# Nanobody mutations against a phosphate ABC transporter substrate-binding protein

The target is the phosphate ABC transporter substrate-binding protein from *Undibacterium*, possibly a single domain of it.

Target sequence: MATIKTSYAVLLLVLSLSSNVCAYGQSSIAVVVNEKSEITSLSREELAAVYLGNLSSKVGTRELKPVDMEESETRDKFYQNLLGRSRNQMHAYWSRLVFTNRARPPKEYREEIIVDTLLANTSAIAYLPQSQVKPGMRVLLVIN

Starting nanobody, numbered sequentially rather than by an antibody scheme: EVQLVESGGGLVQAGGSLRLSCVASGILLSNLFLAWYRQPPGNERDWVATIVTEIKLYADSVKGRFTVSRDNAKNTLYLQMNSLEPEDTATYYCWDEDNDIWGQGTLVTVSS

Structure prediction before any mutation:
Amino acid sequence: MATIKTSYAVLLLVLSLSSNVCAYGQSSIAVVVNEKSEITSLSREELAAVYLGNLSSKVGTRELKPVDMEESETRDKFYQNLLGRSRNQMHAYWSRLVFTNRARPPKEYREEIIVDTLLANTSAIAYLPQSQVKPGMRVLLVIN
Amino acid sequence: EVQLVESGGGLVQAGGSLRLSCVASGILLSNLFLAWYRQPPGNERDWVATIVTEIKLYADSVKGRFTVSRDNAKNTLYLQMNSLEPEDTATYYCWDEDNDIWGQGTLVTVSS
Repeated sequence: MATIKTSYAVLLLVLSLSSNVCAYGQSSIAVVVNEKSEITSLSREELAAVYLGNLSSKVGTRELKPVDMEESETRDKFYQNLLGRSRNQMHAYWSRLVFTNRARPPKEYREEIIVDTLLANTSAIAYLPQSQVKPGMRVLLVIN
Repeated sequence: EVQLVESGGGLVQAGGSLRLSCVASGILLSNLFLAWYRQPPGNERDWVATIVTEIKLYADSVKGRFTVSRDNAKNTLYLQMNSLEPEDTATYYCWDEDNDIWGQGTLVTVSS
């Protein structure tokens, strides 16, 4: 016969802490390239520059082809956590740049084909839930 | 009304330094996508630097010499320009990309 020794307040606190502990794996986004890519590391600044239309040049990163995911929770988390930007803010950013002919947005793919797209293109860089990383990918960084 | 006002431009000798300020009124600069552009005489506007969140990006021509920063308490965007070269001569503009608002510009002239 088990005796409950913790108060409701302590139990609620433990449940709340347990939920927070599990969030790491659920919310983590891996930034990946093909394992045959020449890119072996990337800073957050370099990643941002690539996804904002190659704002700064660096040998190697100028050849990266950013892959975007169709609008989804994963995409929203990627831009929110990297740049602090909402879905609408990213739409406005690209609408303005395209209108002024300054840059082109990353090509969008459905989430279920991101893996195949990345594995087929050694110049591609993509993001996806960390749980979806497969053999043939190199993780450059994780966006929390 | 929303305004961005640049200041701090002037005449400086090559190798010198200047700090440009862009003061905002009518809008808070915190959490905005902000940039510096410059327009050399007779040329188009060129990107110089961007700040979004804590991410700071620079054009190759200014990396290591220029630093962008934001002071949210003063509602001000800064551009620290060191080791200035005659090729840095331009009118410098701040830009709020989120609202598509430009300042009026501040002239920087770098003499040899």

All structures and effects described here are computed predictions, plausible but not verified by measurement.

## Trial 1: T53P

The T53P variant's predicted affinity is lower than that of its parent, the starting design. Binder Thr53, in CDR2, rests against target Leu83, but the proline variant cannot be placed reliably. Proline removes a backbone NH and restricts the chain, which may distort the loop. The mutation is dropped.

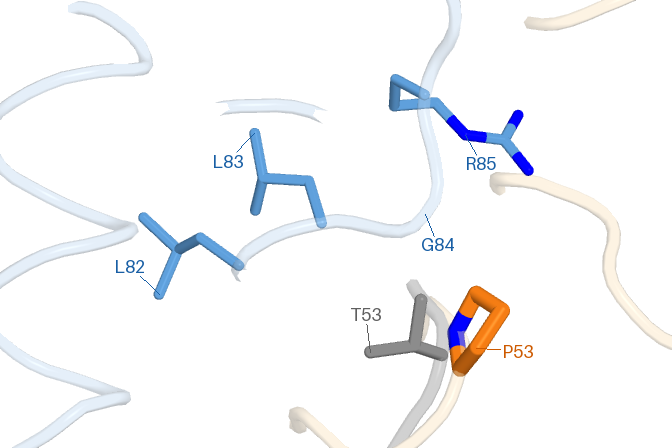
T53P near target Leu83 and Arg85, with the old side chain in gray, the new one in orange and target residues in blue. Throughout, dashed lines are the polar contacts of just the one model drawn; some don't hold up in repeat predictions, and the text doesn't count them.

## Trial 2: E97N

With E97N, the binder is predicted to grip the target better. In CDR3, Glu97 touches target Tyr93 and forms a salt bridge and a backbone hydrogen bond with target Arg96. Asn97 keeps only the hydrogen bond, while binder Tyr58 gains a backbone hydrogen bond to target Ser56. The contacts do not clearly explain the gain, but this salt bridge appears dispensable. The variant becomes the parent.

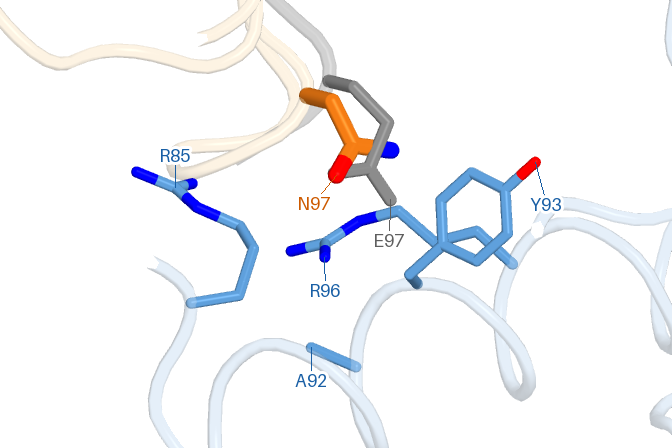
E97N with target Arg85, Tyr93 and Arg96.

## Trial 3: D100P

In the case of D100P, modelled binding suffers greatly. Asp100 of CDR3 lies against target Arg96 and pairs with its charge, whereas the variant has no dependable docking position. Either the lost carboxylate or proline's rigid backbone could be responsible. Asp100 stays.

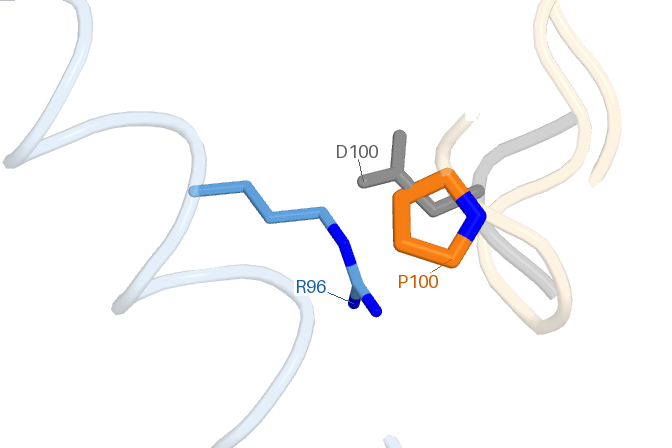
D100P with target Arg96.

## Trial 4: D98E

Introducing D98E gives much looser predicted binding. Asp98 of CDR3 forms a salt bridge with target Arg85, and with glutamate the placement of the binder becomes uncertain. The charge is conserved, which suggests that the extra methylene spoils the geometry of the pair. The parent is unchanged.

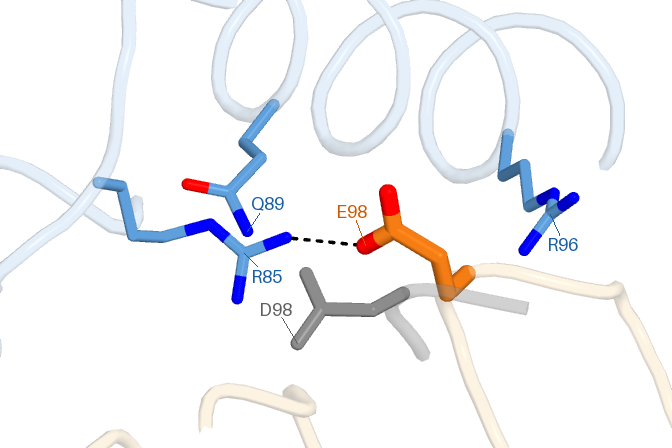
D98E with target Arg85, Gln89 and Arg96.

## Trial 5: L57I

L57I has essentially no effect on computed binding. At this CDR2 position, both isomers sit against Glu45 and Ala49 of a target helix. Binder Trp47, in the framework, trades target Ser56 for Asn54, and binder Tyr58 loses its hydrogen bond to Ser56. Either hydrophobic shape seems acceptable, and the parent retains leucine.

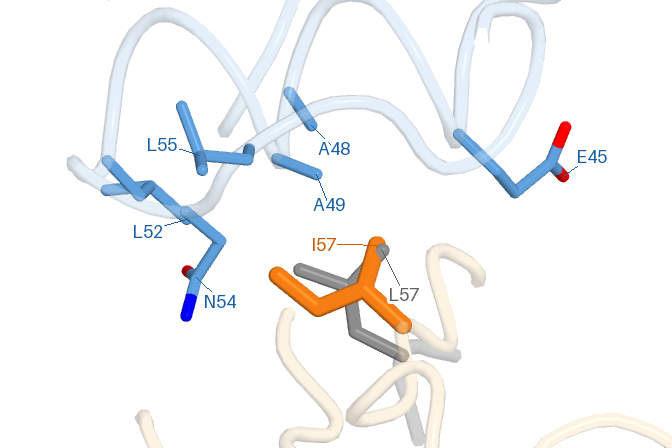
L57I with target Glu45, Ala49 and Asn54.

## Trial 6: L29I + N97D

L29I + N97D is predicted to be strongly unfavorable. Neither side chain at CDR1 position 29 makes a lasting contact with the target. Asp97 keeps the backbone hydrogen bond to target Arg96 and adds a salt bridge to it. These contacts do not account for the loss, which cannot be assigned to either mutation. Both are discarded.

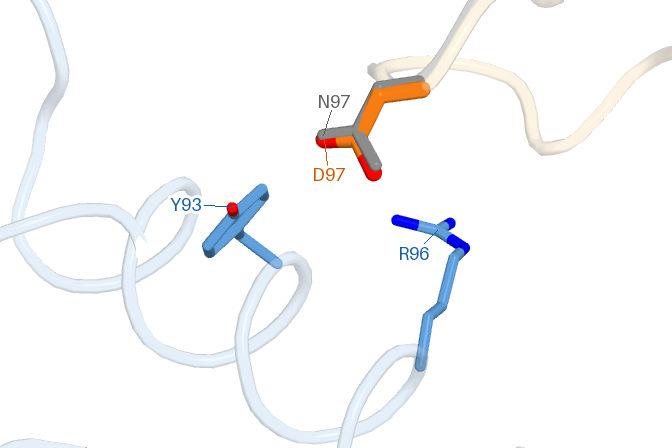
N97D with target Tyr93 and Arg96.

## Trial 7: L28T + L57I

The L28T + L57I variant has a higher predicted affinity than the parent. CDR1 position 28 has no persistent target contact before or after. Ile57 keeps target Glu45 and Ala49 and also reaches Asn54, and binder Asn97 now touches target Tyr93. Binder Trp47 moves from target Leu55 and Ser56 to Asn54, while binder Tyr58 loses its bond to Ser56.

Because L57I alone is neutral on the same parent, the gain appears to need L28T, alone or in combination. Threonine might act indirectly through the shape of CDR1. Both mutations are carried forward.

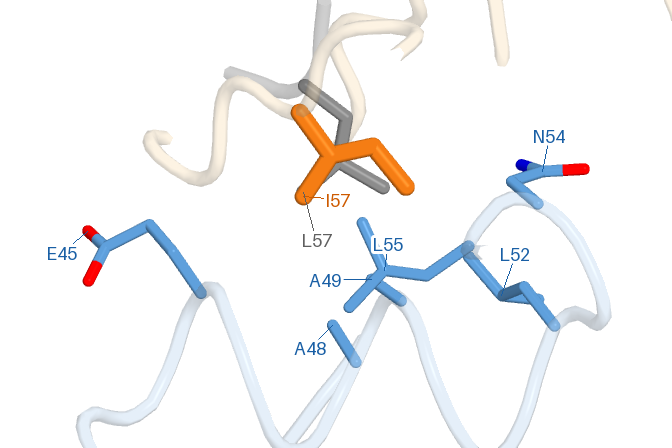
L57I with target Glu45, Ala49 and Asn54.

## Trial 8: I57E

With I57E, the modelled grip on the target is far worse. Binder Ile57 covers target Glu45, Ala49 and Asn54, but no trustworthy arrangement emerges for the glutamate variant. A carboxylate beside Glu45 is probably repelled, and it replaces the nonpolar surface that both leucine and isoleucine supply. Ile57 stays.

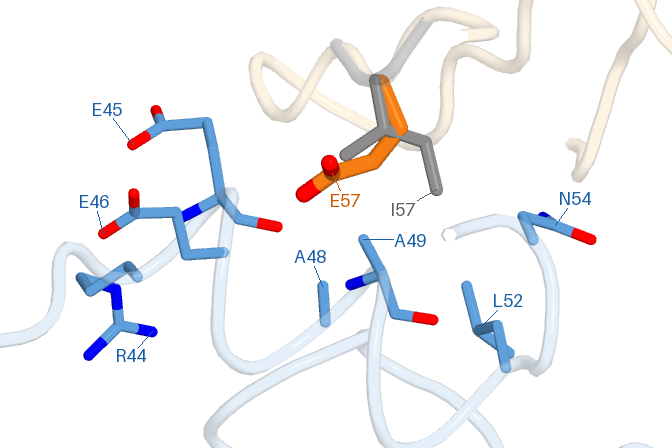
I57E, laid onto the parent's pose, with target Glu45, Ala49 and Asn54.

## Trial 9: N31K

As for N31K, predicted binding is about the same. Asn31 of CDR1 hydrogen-bonds to target Arg85 through its backbone, and Lys31 does likewise. A main-chain contact can survive a change of side chain, which may explain the tolerance. The mutation is not adopted.

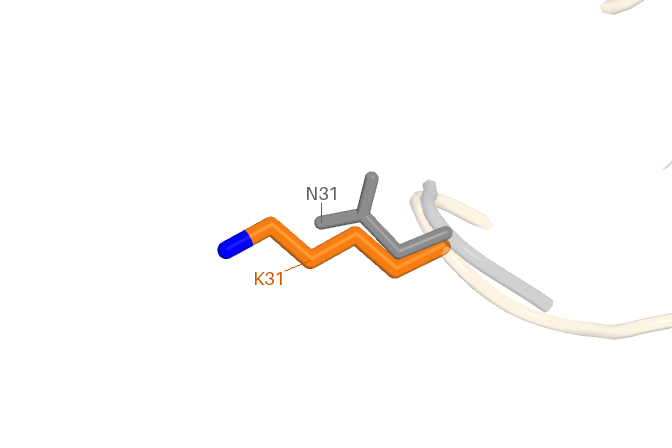
N31K, with no target residue close enough to be drawn.

## Trial 10: V52I + T53E

If we introduce V52I + T53E, we expect much looser binding. In CDR2, Val52 contacts target Leu83 and Arg85, and Thr53 also meets Leu83. The double variant has no well-defined bound position. Isoleucine may crowd the site, or glutamate may sit poorly against a leucine, but the trial does not separate these possibilities. Neither mutation is kept.

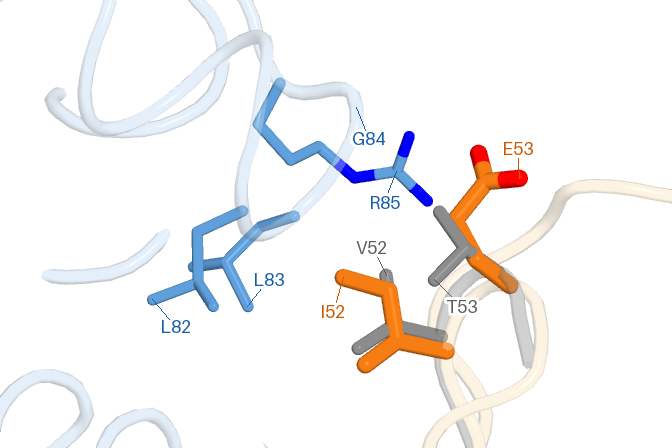
V52I + T53E with target Leu82, Leu83 and Arg85.

## Trial 11: I55V

I55V greatly weakens predicted binding. Ile55 of CDR2 nestles against target Glu45, Ala48 and Leu82, whereas Val55 only grazes these residues and Arg44. Valine is one carbon smaller and apparently too short to fill the space between these helical residues. Isoleucine is retained.

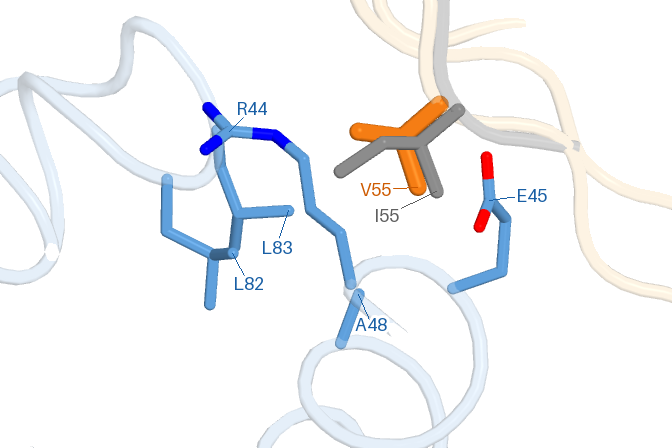
I55V with target Arg44, Glu45, Ala48 and Leu82.

## Trial 12: N31I + Y58S

For N31I + Y58S, the computed effect is highly unfavorable. Binder Ile31 lacks the backbone hydrogen bond to target Arg85, and CDR2 position 58 makes no sustained target contact as tyrosine or serine. Binder Ile55 loses target Leu82, and binder Ile57 shifts from target Glu45 to Ala48. CDR2 may be seated less well, though neither mutation can be singled out. The parent stands.

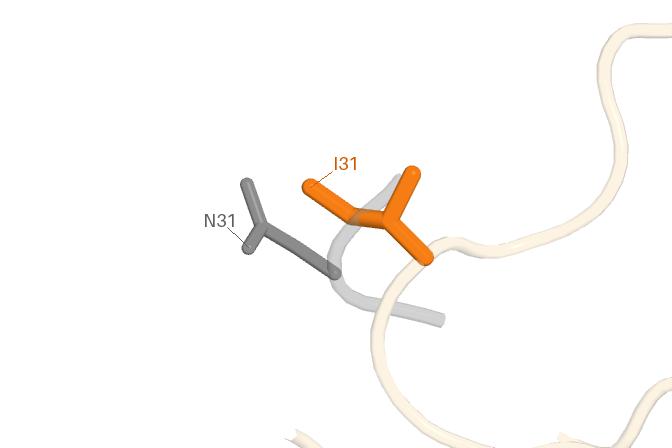
N31I, with no target residue close enough to be drawn.

## Trial 13: F33L

Relative to the parent, the F33L variant's modelled affinity is higher. Phe33 of CDR1 touches target Leu52, Arg85 and Tyr93, while Leu33 keeps only Tyr93. The lost contacts do not explain an improvement, although a smaller, more flexible hydrophobic side chain may fit with less strain. This variant is the new parent.

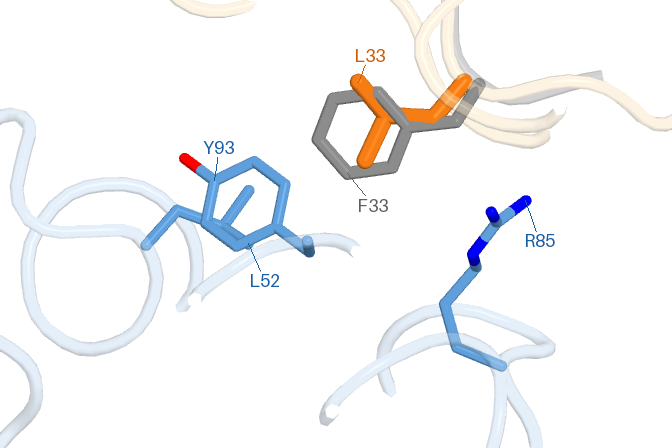
F33L with target Leu52, Arg85 and Tyr93.

## Trial 14: L32N + N97D

With L32N + N97D, the binder is expected to hold the target about as well as the parent does. CDR1 position 32 only brushes target Arg85 in either form. Asp97 preserves the Tyr93 contact and the backbone bond to Arg96, and adds salt bridges to target Arg85 and Arg96. Binder Tyr37 gains a hydrogen bond to target Arg102 and binder Ile57 reaches target Ala48, but binder Trp95 loses target Arg96.

The gains and losses may offset one another. As in trial 6, a variant with added salt bridging at position 97 fails to improve on its parent. Neither mutation is carried forward.

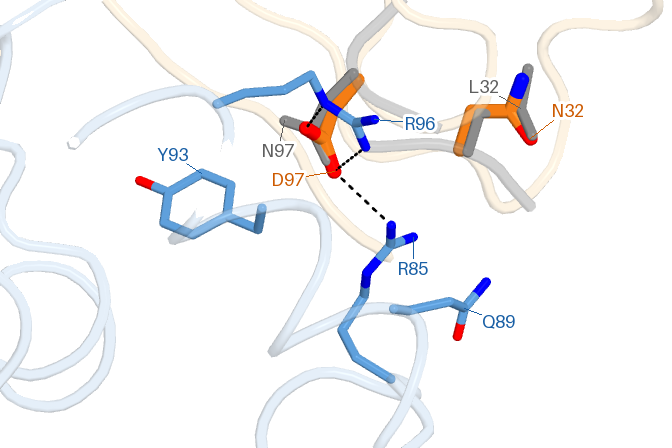
L32N + N97D with target Arg85, Tyr93 and Arg96.

## Trial 15: A59M

With regard to A59M, computed binding is largely unaffected. Ala59 of CDR2 does not consistently meet the target, and Met59 only skims target Ser56. Binder Asp46 gains a salt bridge to target Arg102 without evident benefit. Position 59 seems peripheral, and alanine remains.

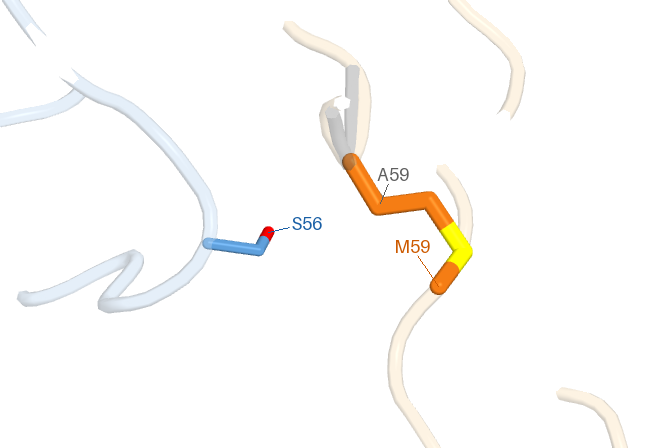
A59M with target Ser56.

## Trial 16: K56R + A59M

Introducing K56R + A59M leaves predicted binding steady. In CDR2, both Lys56 and Arg56 make only glancing contact with target Glu45, and position 59 has no lasting target contact. Exchanging one positive side chain for another at the edge of the interface probably changes little. The parent is kept.

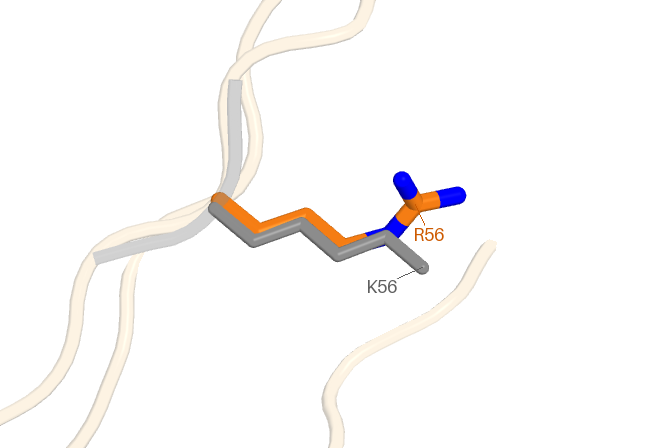
K56R, with no target residue close enough to be drawn.

## Final design

The best design overall is the trial 13 variant, which carries L28T + F33L + L57I + E97N. It is predicted to bind far better than the starting nanobody, and its interface is modelled with confidence.

Final sequence: EVQLVESGGGLVQAGGSLRLSCVASGITLSNLLLAWYRQPPGNERDWVATIVTEIKIYADSVKGRFTVSRDNAKNTLYLQMNSLEPEDTATYYCWDNDNDIWGQGTLVTVSS

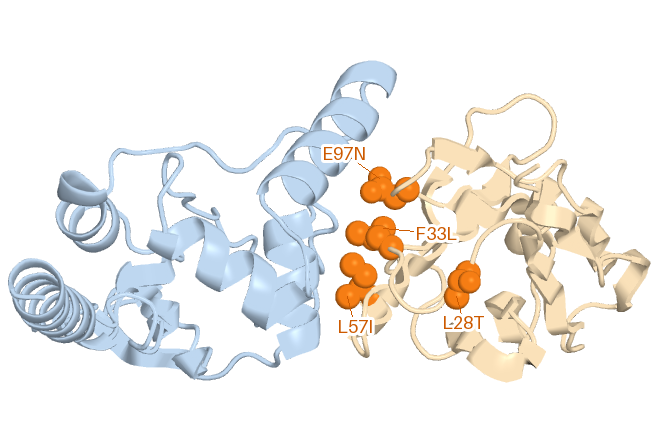
The whole final complex, with the target in pale blue, the binder in pale orange and side chains that differ from the start as orange spheres.

## What the predictions favor against this target

On the target's helical surface, the predictions favor closely fitted aliphatic side chains from CDR2. Binder Ile55 lies against target Glu45, Ala48 and Leu82, and valine seems too small there. Binder position 57 accepts isoleucine or leucine over target Glu45 and Ala49, but not glutamate. Binder Val52 and Thr53, near target Leu83, are best left unchanged on this evidence.

Around target Arg85, Tyr93 and Arg96, the predictions favor well-placed charge over added charge. Binder Asp98 pairs with Arg85 and is not replaceable by glutamate, while binder Trp95 and Asp100 rest against Arg96. At binder position 97, neutral asparagine does better than glutamate, and neither aspartate-containing variant brings a gain. At binder position 33, facing Tyr93, leucine is preferred to phenylalanine.

In the final model, binder Tyr37, Trp47 and Asp60 complete the interface at target loop residues Arg102, Asn54 and Ser57, respectively, although none is tested by mutation. Binder Thr28 is worth keeping together with Ile57, despite lying outside the interface. The predictions argue against proline at binder positions 53 and 100, and against assuming that a conservative substitution is safe or that more contacts mean tighter binding.